# A nanobody against a Bacillus cereus group IS66 transposase domain

The starting design is a nanobody that lays its three CDR loops and part of its framework against a largely helical surface of the transposase IS66 C-terminal domain-containing protein from the Bacillus cereus group. Every structure and binding outcome here comes from computation rather than experiment.

Target sequence: MFSNTPRGARGSAIMYSVVETAKENNLSPYHYLLYLFETLPNIDLNNKEEIDKVLPWSTELPPRCRLPKKVK

Starting nanobody: EVQLVESGGGLVQPGRSLTLSCAASGFTSSKYVMGWYRQAPGKQRELVAAIDSGVTFYADSVKGRFTISRDNAKNSIYLQMNSLRPEDTALYYCAAMRLSYDDITLYWGQGTQVTVSS

Residues are numbered sequentially along each chain, not by an antibody scheme. In CDR2, D52 hydrogen-bonds to target S17 and the backbone of V18 and V19, while F57 rests against target V19, P29, Y30 and L33. V33 in CDR1 meets target V18 and L33, and framework Y37 meets target F37. In CDR3, M97 lies among target V18, L36, F37 and L40, and L99 pairs its backbone with that of target Y16.

Each mutant is built from, and compared with, the parent sequence, meaning the best design up to that point.

## Along CDR3

Predicted engagement of the target by the S100G+Y101N mutant is about unchanged. Both original residues only graze target I14 and Y16, with the tyrosine also near W57. Glycine makes no steady contact and asparagine brushes target S12, L55 and W57, so there seems to be little to lose here.

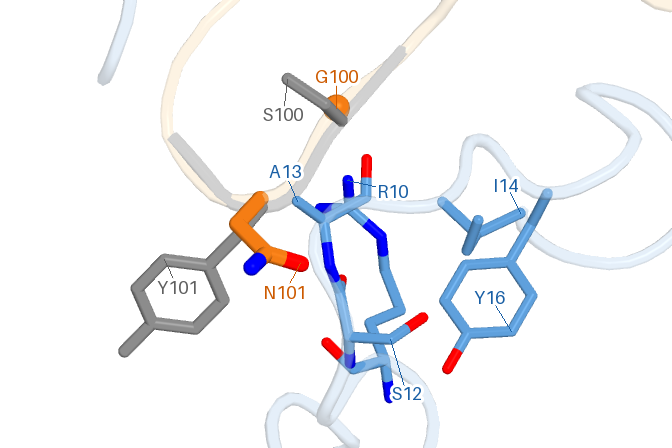
S100G+Y101N near target S12, I14 and Y16, with old side chains in gray, new ones in orange and target residues in blue. The close-ups each come from a single predicted structure, whose polar contacts are dashed; only those that persist from model to model count as bonds in the text.

With L99E+Y107W, the complex is expected to form about as readily. Binder position 99 gives up its packing and backbone hydrogen bond with target Y16, but the glutamate keeps P56 and bonds to target Y32, which may compensate. Neither residue at 107 makes lasting contact.

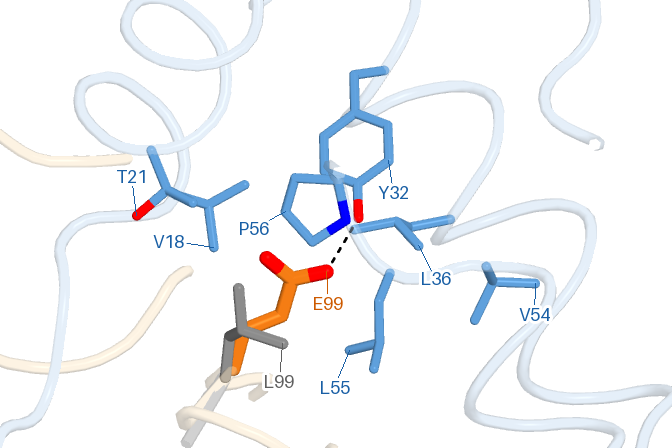
L99E beside target V18, Y32 and P56.

The computed binding outlook for R98F is neutral. Phenylalanine lies against target M15 as arginine does, plausibly because either a ring or an aliphatic stem can meet methionine. Several contacts elsewhere change without net effect.

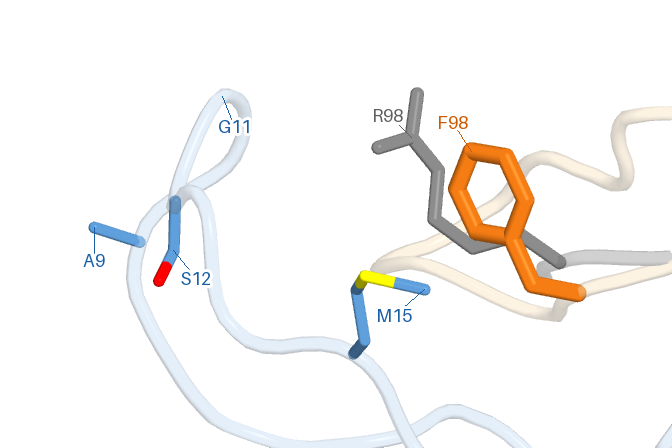
R98F beside target S12 and M15.

L106T roughly maintains predicted affinity. Leucine covers target F37, L40 and P41, whereas threonine only skims L40 and L45. The contacts do not explain why this loss is tolerated.

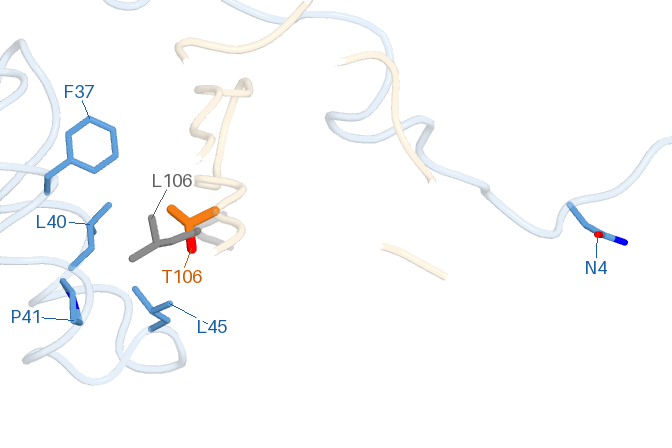
L106T near target F37, L40, P41 and L45.

Modelled engagement also holds steady in the Y101S mutant. Serine settles against target Y16, replacing the tyrosine's glancing contacts, so the ring appears dispensable. None of these mutations is kept, and the starting design remains the parent sequence.

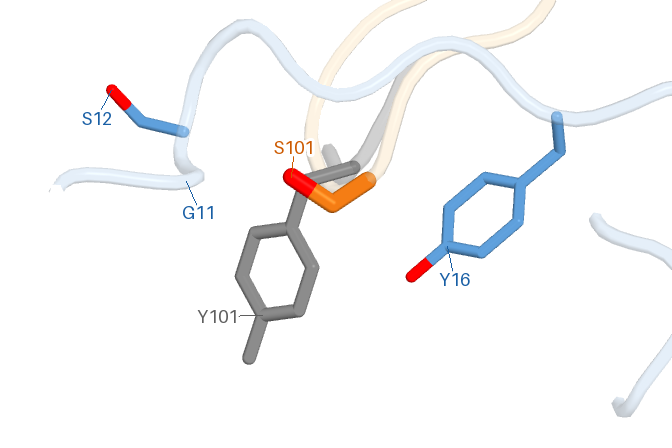
Y101S near target G11, S12 and Y16.

## CDR2 against target Y30, L33 and L34

Upon F57I, the complex is predicted to form far more readily, and this mutant becomes the parent sequence. Isoleucine retains target Y30 and L33, leaves V19 and P29, and picks up L34. Elsewhere, binder L47 moves from target L34 to E38, binder A50 replaces A95 against target F37, and binder I104 reaches target L45, although the hydrogen bond to target S17 is lost. A more compact side chain may let the whole nanobody seat better on the helix.

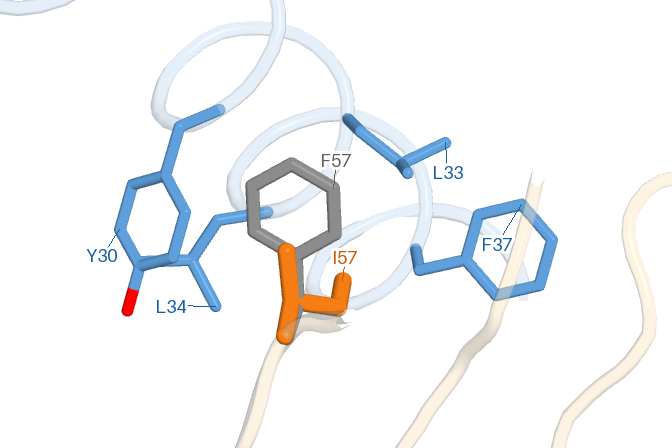
F57I against target Y30, L33, L34 and F37, with the old binder laid onto the new pose.

For I57L, the computed binding outlook is negative, so isoleucine stays. Both isomers touch target Y30, L33 and L34, and the contacts alone cannot distinguish them. Shape may matter: isoleucine branches at the β-carbon, next to the backbone, which neither leucine nor phenylalanine does.

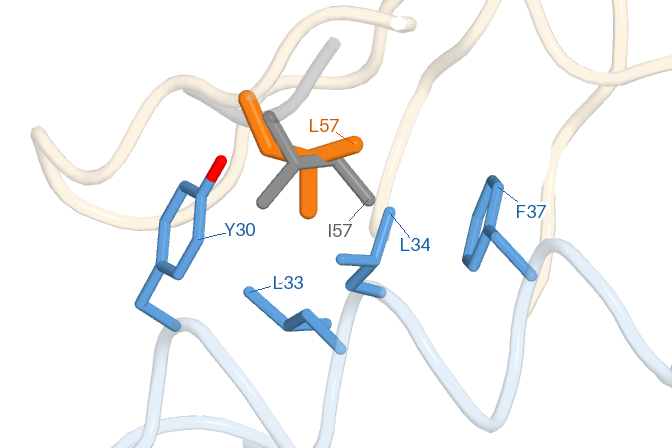
I57L against target Y30, L33 and L34.

## The hydrophobic patch around target V18 and F37

V33W lowers predicted affinity and is set aside. In the parent sequence, valine touches target V18, L33 and F37, but tryptophan keeps only the last two. The pose shifts, separating binder D52 from its packing on target V19, and binder M97 from target L36 and L40. The indole probably acts as a wedge.

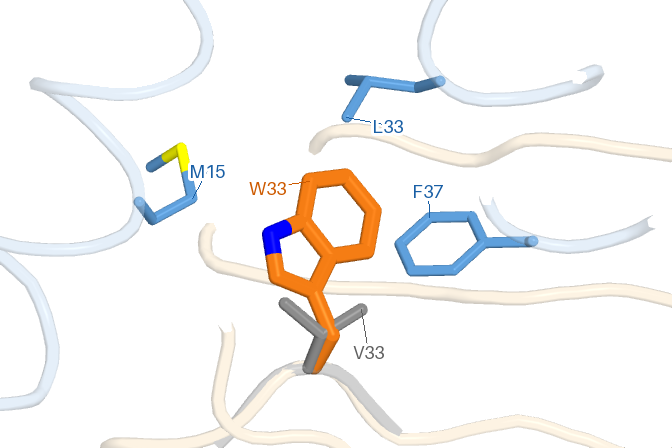
V33W near target M15, L33 and F37, with the old binder superposed on the new pose.

Modelled engagement wanes in the V33Y+T56L mutant, which is also dropped. Tyrosine loses target V18, the pose shifts, and binder D52 and M97 give up the same contacts as with tryptophan. Binder position 56 only brushes target Y30 either way. The two mutations are not separated, but the resemblance to V33W points to bulk at 33.

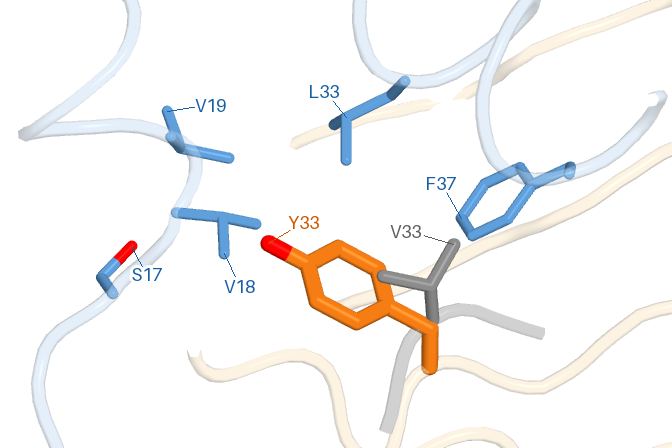
V33Y near target V18, V19, L33 and F37.

With M97L+L99I, the complex is expected to form less readily, and the parent sequence stands. Leucine at 97 still meets target L36, F37 and L40, and isoleucine at 99 still meets target V18 and P56. However, the backbone bond to target Y16 disappears, as does the contact of binder R98 with target M15. Altered branching may disturb the loop, though neither mutation can be singled out. The lost bond is an incomplete explanation, since L99E+Y107W tolerates its absence.

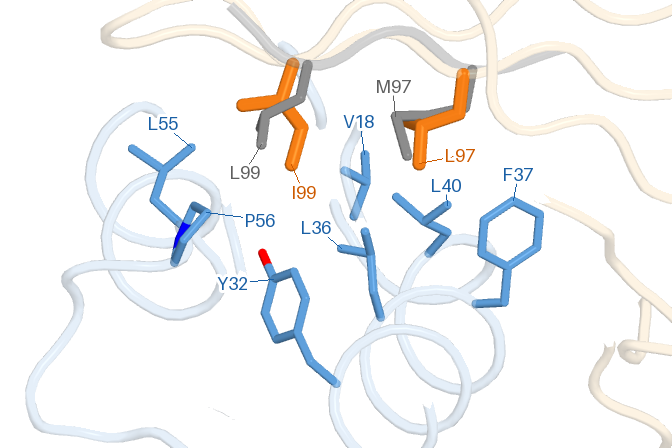
M97L+L99I among target V18, L36, F37, L40 and P56.

The computed binding outlook for V33A is positive, and the mutation joins F57I in the parent sequence. Alanine keeps target V18 and F37 while releasing L33. Binder D52 now lies against target L33 and bonds to the V18 backbone, and binder S53 bonds to target S17. A small side chain apparently lets CDR2 approach its polar partners, consistent with the cost of both aromatic replacements.

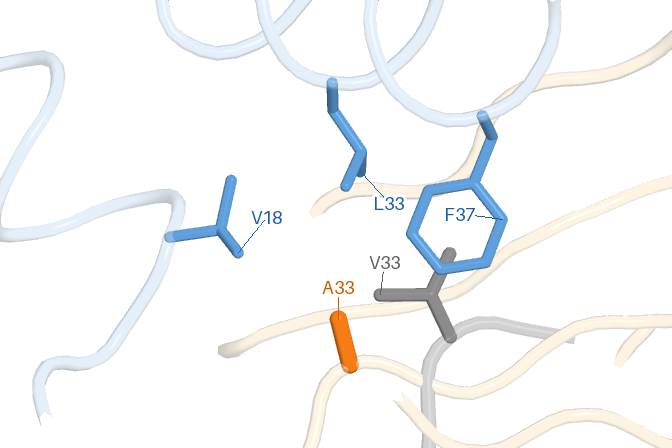
V33A beside target V18, L33 and F37.

## The CDR3 rim and the target helices

D103G leaves predicted affinity about level and is not retained. Aspartate lies at the fringe of target R7, I51 and L55, and glycine only grazes the latter two. The negative charge seems to contribute little, despite the nearby arginine.

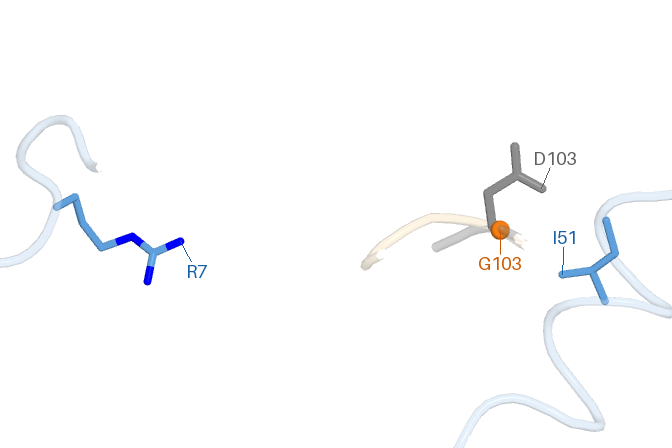
D103G near target R7 and I51.

Predicted engagement strengthens in the I57V+D102G mutant, and both mutations are carried forward. Valine holds target Y30, L33 and L34 with one carbon fewer, while binder A33 loses target V18. Position 102 remains loosely associated with target K48, I51 and L55, but exchanges a slight contact with target D52 for one with W57. Valine fits a preference for compact β-branching, and glycine could ease charge repulsion or free the loop. Either or both may account for the gain.

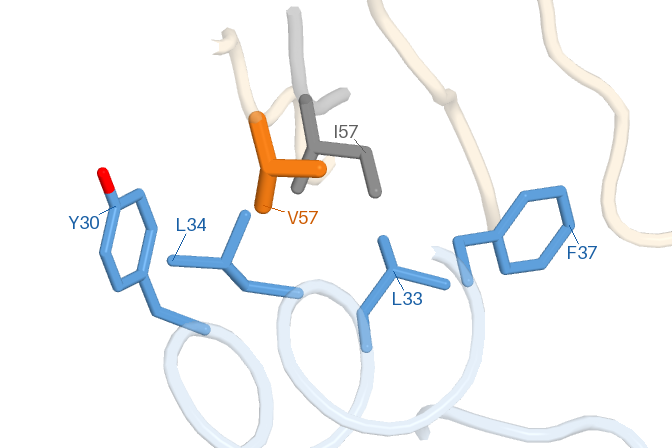
I57V against target Y30, L33, L34 and F37.

Upon M97W, the modelled complex forms far less readily, so methionine stays. Its flexible chain spans target V18, L36, F37 and L40, whereas tryptophan reaches only F37 and L40. Binder L99 also loses target V18 and its bond to Y16, and binder D52 loses its bond to target S17. A rigid ring seems unable to fit here without displacing its neighbours.

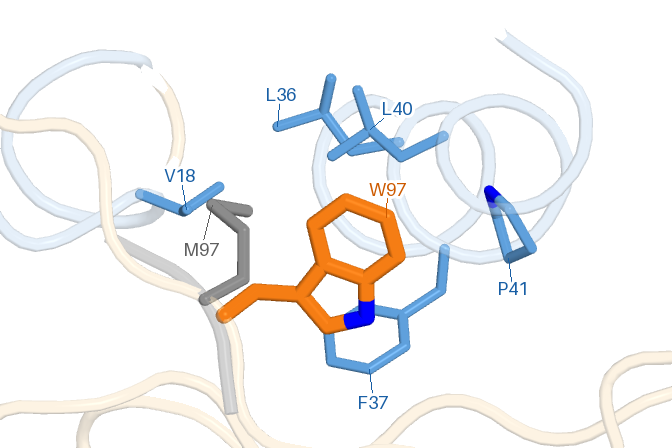
M97W among target V18, L36, F37 and L40.

## Opposite target F37 and the N-terminal loop

The computed binding outlook for G35Y+D103V is strongly negative, and the pair is rejected. Tyrosine presses against target F37, which glycine scarcely reaches, while valine at 103 loses the aspartate's faint contacts. Binder Y37 gives up its packing and hydrogen bond with target F37, and binder D52 its bond to target S17. New framework contacts with target P41 and N42 do not compensate. Crowding at 35 is plausible, but this pair alone cannot establish it.

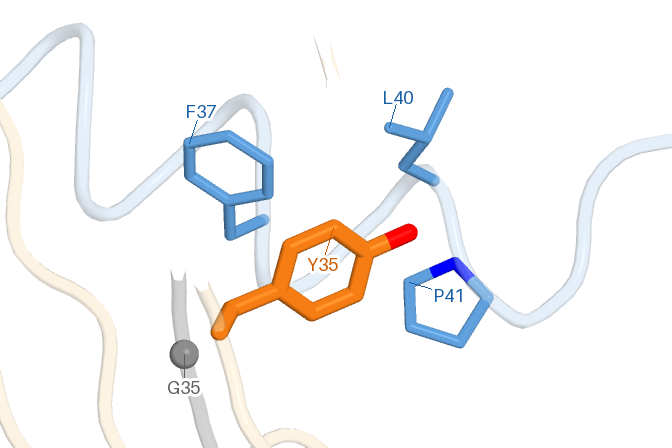
G35Y near target F37, L40 and P41.

Y101F maintains predicted affinity, leaving the parent sequence as it is. Tyrosine here rests on target R10, and phenylalanine instead meets target W57. As with asparagine and serine, position 101 changes partners with little consequence.

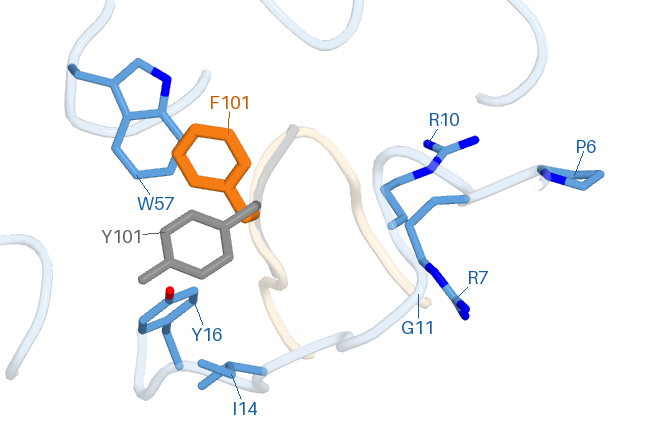
Y101F near target R10, Y16 and W57.

Modelled engagement falls sharply with G35Y alone, so glycine is retained. The ring again turns a slight contact with target F37 into full packing, while binder I104 and L106 lose target L45 and L40, respectively. A new bond from binder R98 to the target M15 backbone does not offset this. G35Y is thus sufficient for a large penalty without D103V, probably because it fills space that the target helix needs.

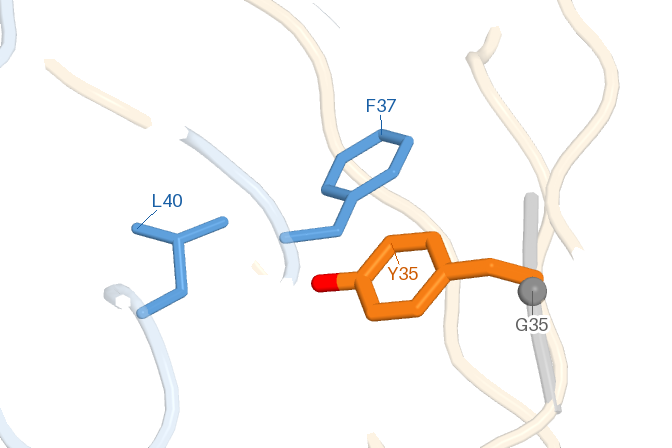
G35Y beside target F37 and L40.

## The interface as a whole

The best design carries V33A+F57V+D102G. It is predicted to bind far better than the start, and its interface is modelled with confidence.

Final nanobody: EVQLVESGGGLVQPGRSLTLSCAASGFTSSKYAMGWYRQAPGKQRELVAAIDSGVTVYADSVKGRFTISRDNAKNSIYLQMNSLRPEDTALYYCAAMRLSYGDITLYWGQGTQVTVSS

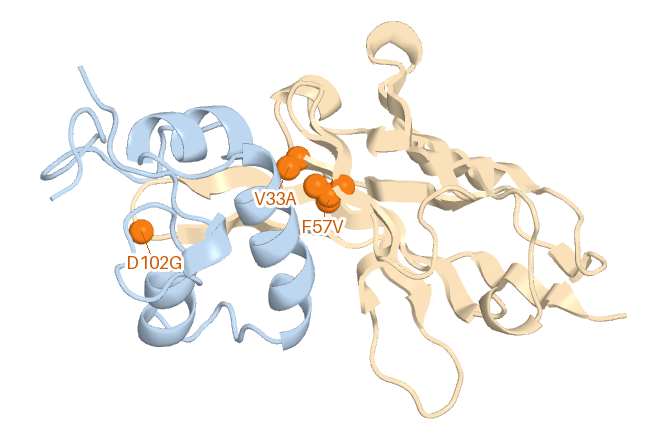
The whole final complex, with the target in pale blue, the binder in pale orange and side chains that differ from the start as orange spheres.

The predictions favor a binder that leaves room for the target's hydrophobic helix from Y30 to L40. Binder position 57 does best with a compact, β-branched side chain, position 33 with alanine, position 35 with glycine and position 97 with flexible methionine. Around them, binder Y37, L47 and A50 enclose target F37, while binder D52 and S53 supply hydrogen bonds to the target's S17–V19 segment, although no mutant tests these supporting residues.

Binder positions 98, 100, 101, 103 and 106 accept substitutions with little predicted gain or loss. The main thing to avoid is aromatic bulk at binder positions 33, 35, 57 and 97, where a ring can touch the target yet appears to keep the rest of the interface from settling into place.